The target is a carrier domain-containing protein from Actinomycetes: MSSDVTHTPVGAVTGGIAGEVTLADVLDVVGTILGIEDRVGTFDAATPLFGTLPELDSLAVLELLTALEDRFGITVEDDEVTGGLLETAGTLHEFVRARTR

The starting binder is a 124-residue nanobody: QVQLVESGGGLVQAGGSLRLSCAASGFTSSLLYTAWFRRAPGKEREFVAAISYSGSSTYYTDSVKGRFTISRDHAKNTVSLQMNSLRPEDTAVYYCARELNVWGGFLESLVVYWGQGTRVTVSA

Co-folded model of the target and the binder:
């Protein structure tokens, strides 16, 4: 890897520095928990999750949220699950990122 | 190993009251609501009531609002359903369930753990 590849894409998160959780970081956990590591590389922020992704049943949701808490040091409350956090990969990413500072 | 054991079912006259209890054993996640579902003879199982892990949020199906009250006791790891002003149409097997509250609804497909059920019969 060349060390001179440091460009931040247009629209990069303002104020984001070292330690910011990326969509890819969250999708790594999704891929591992659901056993779909070979597929999450095709996902983007708009990719639907719960209700569309058949691997993500209710037990998988519980395991995924637990893994995210452990991996990123966050806490998820039961009433937060209802806020659409599992609607898309992007909503899940923003949920995790907002709690990792 | 999570087990849910319902108790408190029985036979009661219309207008009477019963209190159901759901005791959980084994470790359960604080992400899970406790819900009551019921299955009346010849019908599909339907949502009745739910309470959040903290006890701060409660939900009821329309037909039981004002008559049923769900509550929890963290120290005993139990959830109770107080059923007042019972009607013959409340006759059913009542099931305790642990469930995620995704999309703001309570569905059988969201249940992670089921109890075995307790029978409630309301006679005219």
């Amino acid at each position: 890897m060349s060390s001179d590849v440091t460009h931040t894409p247009v629209g990069a998160v303002t104020g984001g520095i070292a330690g910011e959780v990326t969509l890819a970081d969250v999708l790594d956990v999704v891929g591992t928990i659901l056993g779909i590591e070979d597929r999450v590389g095709t996902f983007d922020a708009a990719t639907p999750l719960f209700g569309t992704l058949p691997e993500l049943d209710s037990l998988a949701v519980l395991e995924l949220l637990t893994a995210l808490e452990d991996r990123f040091g966050i806490t998820v409350e039961d009433d937060e699950v209802t806020g659409g956090l599992l609607e898309t990969a992007g909503t899940l990413h923003e949920f995790v990122r907002a709690r990792t500072r | 190993q999570v087990q849910l054991v319902e108790s408190g079912g029985g036979l009661v006259q219309a207008g009477g009251s019963l209190r159901l209890s759901c005791a959980a054993s084994g470790f359960t996640s604080s992400l899970l609501y406790t819900a009551w579902f019921r299955r009346a003879p010849g019908k599909e199982r339907e949502f009745v009531a739910a309470i959040s892990y903290s006890g701060s949020s409660t939900y009821y199906t329309d037909s039981v609002k004002g008559r049923f009250t769900i509550s929890r006791d963290h120290a005993k790891n139990t959830v109770s359903l107080q059923m007042n002003s019972l009607r013959p149409e409340d006759t059913a097997v009542y099931y305790c369930a642990r469930e995620l509250n995704v999309w703001g609804g309570f569905l059988e497909s969201l249940v992670v753990y089921w109890g075995q059920g307790t029978r409630v019969t309301v006679s005219a």

Residues are numbered sequentially along each chain, not by an antibody scheme. In the binder's first binding loop, CDR1, Leu31 rests on a hydrophobic patch formed by target Leu62, Leu65 and Val76. Binder Tyr33, along with Tyr53 in CDR2, engages target Asp78, while CDR3 covers target Phe50, Ser58, Val61 and Thr82.

All structures and binding effects here come from computation, not experiment. Each variant is compared with the parent sequence, the best design up to that point.

## Variant 1: S52H and N101I

S52H with N101I is predicted to make the binder inferior to the parent sequence. Ser52 in CDR2 only grazes target Asp78, while Asn101 in CDR3 shares a backbone hydrogen bond with target Thr82. Branched isoleucine might disturb that backbone geometry, but the variant cannot be placed reliably on the target.

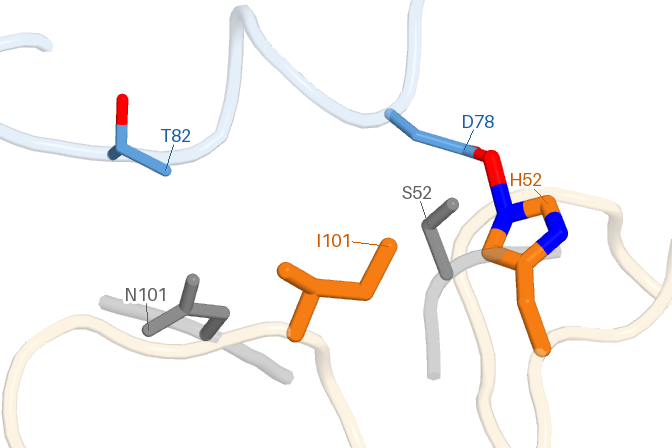
N101I and S52H near target Asp78 and Thr82, with old side chains gray, new ones orange and target residues blue. Throughout, dashed lines are the polar contacts of just the one model drawn; the text goes by what most predictions agree on, which may be fewer bonds.

## Variant 2: L31K and N101I

With L31K and N101I applied, predicted binding is reduced. Lysine brings a charge to where binder Leu31 meets the hydrophobic patch, and burying a charge is usually costly. No dependable complex emerges, however, and N101I may share the blame.

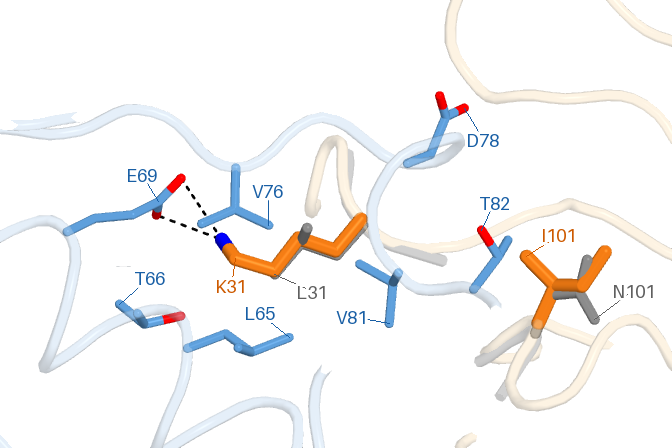
L31K and N101I beside target Leu65, Val76 and Thr82.

## Variant 3: L31V and G104A

If L31V and G104A go ahead, the parent sequence is expected to remain the better binder. Valine has less reach toward the hydrophobic patch, and alanine may restrict CDR3 where Gly104 skims target Thr82. Both ideas are tentative, since the variant's position is uncertain.

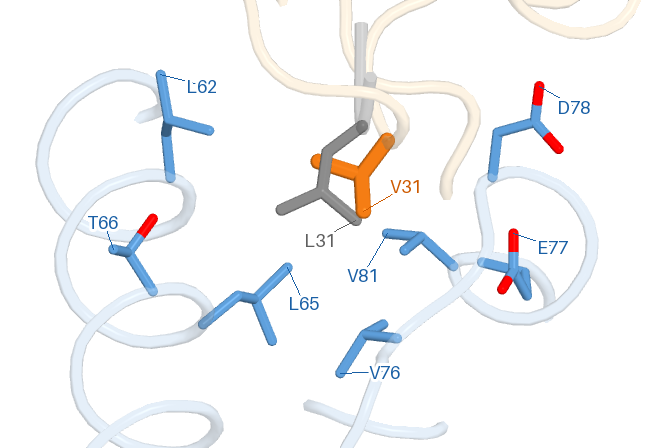
L31V facing target Leu62, Leu65 and Val76.

## Variant 4: L100W and V102E

For the binder carrying L100W and V102E, modelled association is disfavored relative to the parent sequence. In CDR3, Leu100 lies against target Ser58 and Val61, and Val102 against target Phe50. The new contacts are unresolved, but tryptophan may crowd its site, and glutamate is a poor partner for an aromatic face.

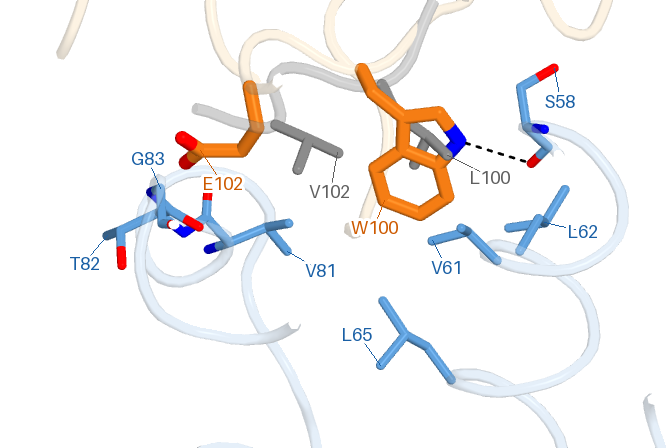
L100W and V102E near target Ser58, Val61 and Val81.

## Variant 5: S30F and N101I

The prediction for S30F with N101I is impaired binding. A large ring replaces CDR1 Ser30, which brushes target Asp78, and no clear binding mode results. Every variant containing N101I has lost ground, which casts suspicion on isoleucine without isolating its effect.

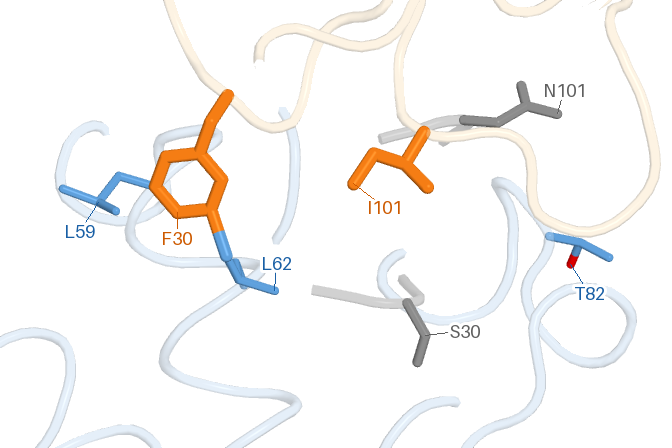
N101I and S30F with target Leu59, Leu62 and Thr82.

## Variant 6: S52N and V102L

Between the parent sequence and the variant with S52N and V102L, the better predicted binder is the variant. Binder Asn52, like serine, hardly meets target Asp78. Leu102 keeps valine's contact with target Phe50, reaches Val81 and forms a backbone-to-backbone hydrogen bond with Gly83. The longer aliphatic side chain plausibly seats CDR3 better, though neither change is tested alone. Both are carried forward.

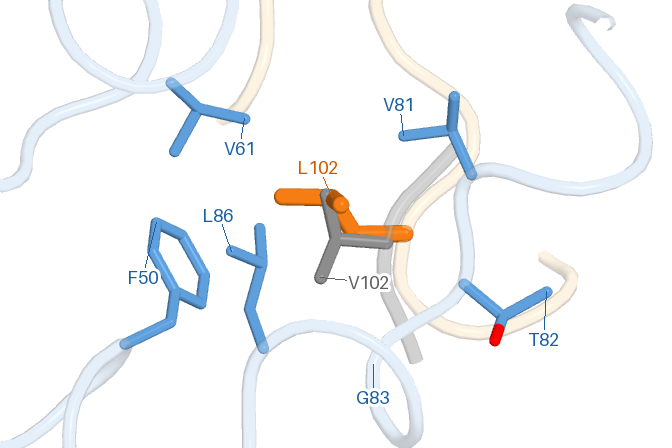
V102L among target Phe50, Val81 and Gly83.

## Variant 7: Y33V and L102F

Y33V with L102F is computed to make the binder inferior to its new parent sequence. Binder Val33 still leans on target Asp78, as tyrosine does. Phe102 spreads across target Phe50, Val81, Thr82, Gly83 and Leu86, but loses the hydrogen bond with Gly83. Broader packing may not repay the loss of a well-aligned backbone.

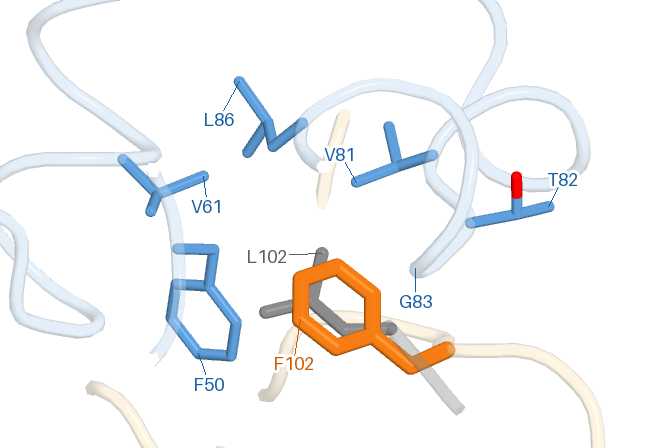
L102F among target Phe50, Gly83 and Leu86.

## Variant 8: L31A and Y53L

With L31A and Y53L in place, binding is expected to weaken. Alanine probably leaves the hydrophobic patch underfilled. Binder Tyr53 bonds to target Asp78 through its backbone, which leucine could also do, but the structure is too uncertain to tell.

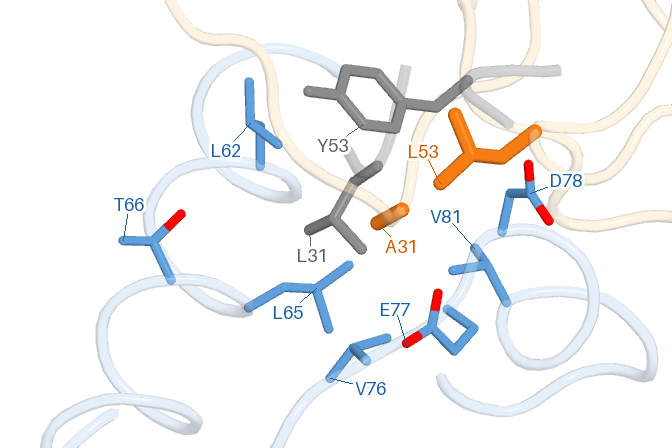
L31A and Y53L near target Leu62, Val76 and Asp78.

## Variant 9: S54H and V111R

If S54H and V111R are made, the parent sequence is predicted to be the far better binder. Ser54 in CDR2 only skirts target Asp78, and Val111 in CDR3 now has little contact with target Ser58. These slight contacts do not explain so large a loss, and the variant has no trustworthy placement.

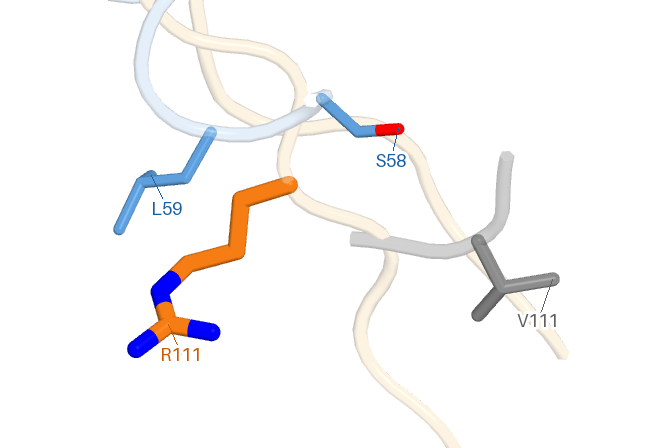
V111R laid onto the earlier design's pose, beside target Ser58 and Leu59.

## Variant 10: L31V and Y113F

For the binder carrying L31V and Y113F, computed association is less favorable. Binder Val31 keeps target Val76 and picks up Val81, but lets go of Leu62 and Leu65. In CDR3, Phe113 settles against target Leu62, which tyrosine only brushes. That apparently fails to compensate, again suggesting that position 31 needs length.

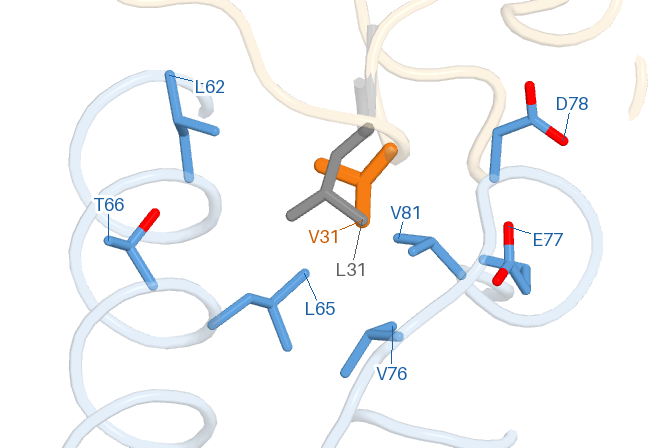
L31V with target Leu62, Leu65, Val76 and Val81.

## Variant 11: S109R and V112Y

Modelling S109R with V112Y gives impaired binding. In CDR3, Ser109 lightly touches target Ser58, and Val112 fits against Ser58 and Leu59. The larger replacements may crowd this stretch of target helix, although their contacts cannot be assigned.

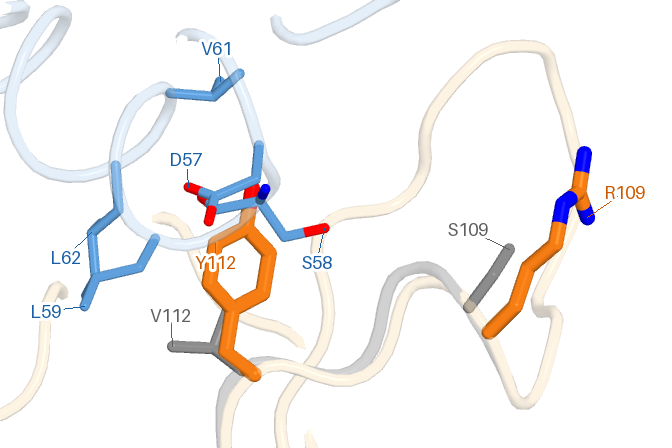
V112Y and S109R laid onto the earlier design's pose, near target Asp57, Ser58 and Leu59.

## Variant 12: S30D and L102R

Between the parent sequence and the variant with S30D and L102R, the better predicted binder is the parent, by a wide margin. Aspartate at binder position 30 could repel nearby target Asp78, while arginine puts a charge where Leu102 meets target Phe50 and Val81. Without a credible complex, both explanations remain inferences.

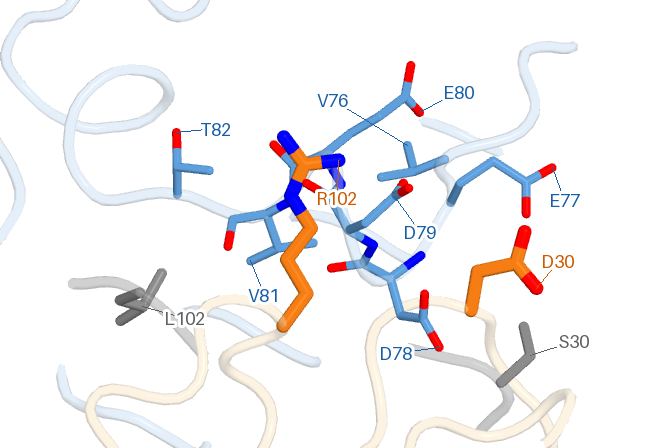
L102R and S30D laid onto the earlier design's pose, near target Asp78 and Val81.

## Variant 13: Y33N and N101D

Y33N with N101D is expected to make a poorer binder than the parent sequence. Binder Tyr33 rests on target Asp78, while Asn101 now only grazes target Val81. Removing the ring and adding a negative charge near an acidic surface could each hurt, but the new arrangement is unclear.

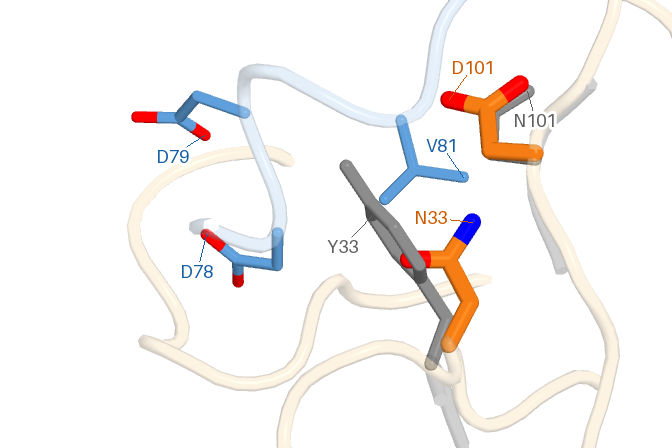
N101D and Y33N beside target Asp78, Asp79 and Val81.

## Variant 14: W103F and S109E

With W103F and S109E applied, predicted binding is enhanced. In CDR3, Phe103 retains tryptophan's contact with target Phe50 but not Gly83, and Glu109, like serine, scarcely meets target Ser58. Binder Leu100 also loses its packing on Ser58. The smaller ring seems sufficient, but the contacts do not account for the gain. Both changes join the parent sequence.

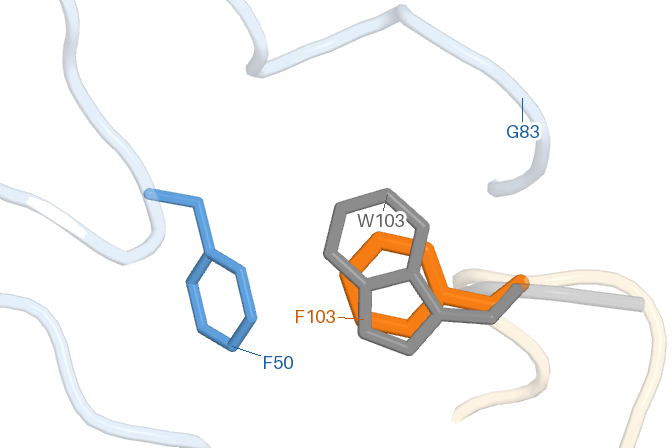
W103F beside target Phe50 and Gly83.

## Variant 15: L100T and V111W

If L100T and V111W go ahead, the parent sequence is expected to bind far better. Binder Leu100 now sits on target Val61 and Leu62, which short, polar threonine would probably cover poorly. Tryptophan at 111, like arginine earlier, may be too large beside target Ser58. The variant yields no reliable structure to check either idea.

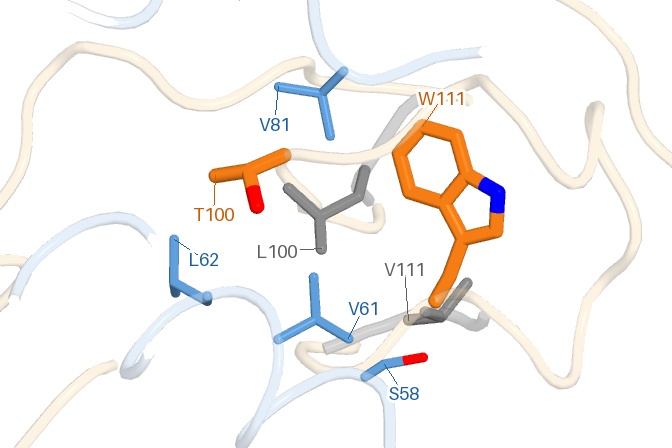
L100T and V111W laid onto the earlier design's pose, near target Ser58, Val61 and Leu62.

## Variant 16: L31M and L110E

For the binder carrying L31M and L110E, modelled association is favored over the parent sequence. Binder Met31 keeps target Leu62, Leu65 and Val76 and adds Thr66 and Val81, suggesting that a long, flexible, nonpolar chain suits this patch. In CDR3, Glu110 gives up leucine's packing on target Phe50 and its backbone hydrogen bond to Ser58.

Elsewhere, binder Ser30 gains a backbone hydrogen bond with target Asp78, Leu100 regains target Ser58, and Leu102 reaches target Thr82. The gain belongs to the pair, and both changes are kept.

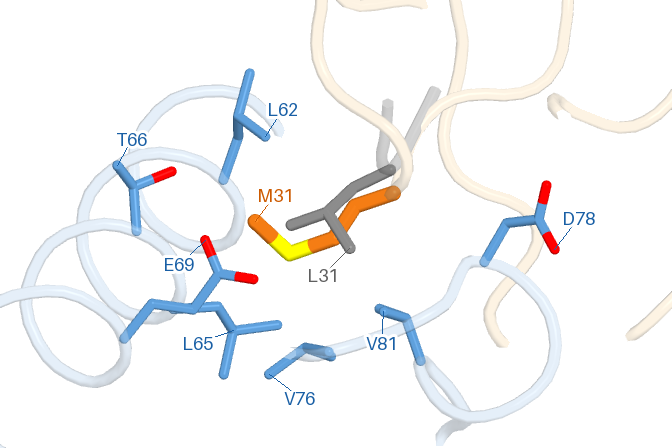
L31M among target Leu62, Leu65, Thr66, Val76 and Val81.

## Variant 17: S30Y and Y113H

The prediction for S30Y with Y113H is severely impaired binding. Binder Tyr30 preserves serine's hydrogen bond to the backbone of target Val76, packs against that residue and bonds to Glu69. However, binder positions 30 and 53 both lose their backbone hydrogen bonds to target Asp78, and His113 loses tyrosine's faint contact with target Leu59 and Leu62. The bulk at 30 may push the loops away from Asp78.

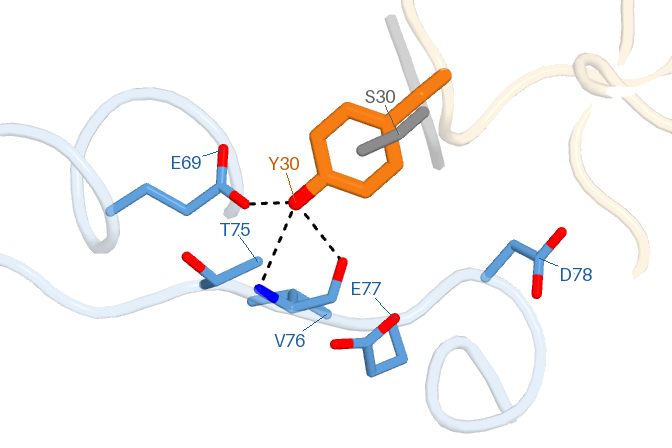
S30Y beside target Glu69, Val76 and Asp78.

## The resulting design

The best design is variant 16, which carries L31M, S52N, V102L, W103F, S109E and L110E. It is predicted to bind far better than the start, with moderate confidence in its modelled interface.

Its sequence is: QVQLVESGGGLVQAGGSLRLSCAASGFTSSMLYTAWFRRAPGKEREFVAAINYSGSSTYYTDSVKGRFTISRDHAKNTVSLQMNSLRPEDTAVYYCARELNLFGGFLEEEVVYWGQGTRVTVSA

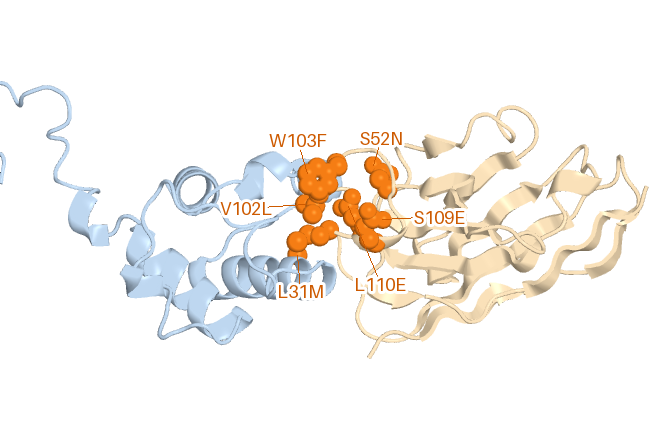
The whole final complex, with the target pale blue, the binder pale orange and side chains that differ from the start as orange spheres.

The predictions favor well-fitted nonpolar side chains at the center of the interface. These are methionine at binder position 31 for the patch around target Leu62, Leu65 and Val76, leucine at 100 for target Val61, and leucine at 102 with phenylalanine at 103 for target Phe50. They also favor keeping the backbone hydrogen bonds from binder Ser30 and Tyr53 to target Asp78, and from Leu102 to target Gly83, with Tyr33 lying against Asp78. Near target Ser58, compact valines remain at binder 111 and 112, and glutamates are accommodated at 109 and 110, with Glu109 bonding to Ser58 through its backbone.

The predictions disfavor short or charged side chains at 31, charge or an aromatic ring at 102, and bulk or negative charge at 30. Large residues at 111 and 112 also fare poorly, as do the replacements tried for Tyr33, Leu100 and Asn101. Because changes always come in pairs, these preferences are inferences, but together they favor filling the hydrophobic surface without disturbing the backbone hydrogen bonds to target Asp78 and Gly83.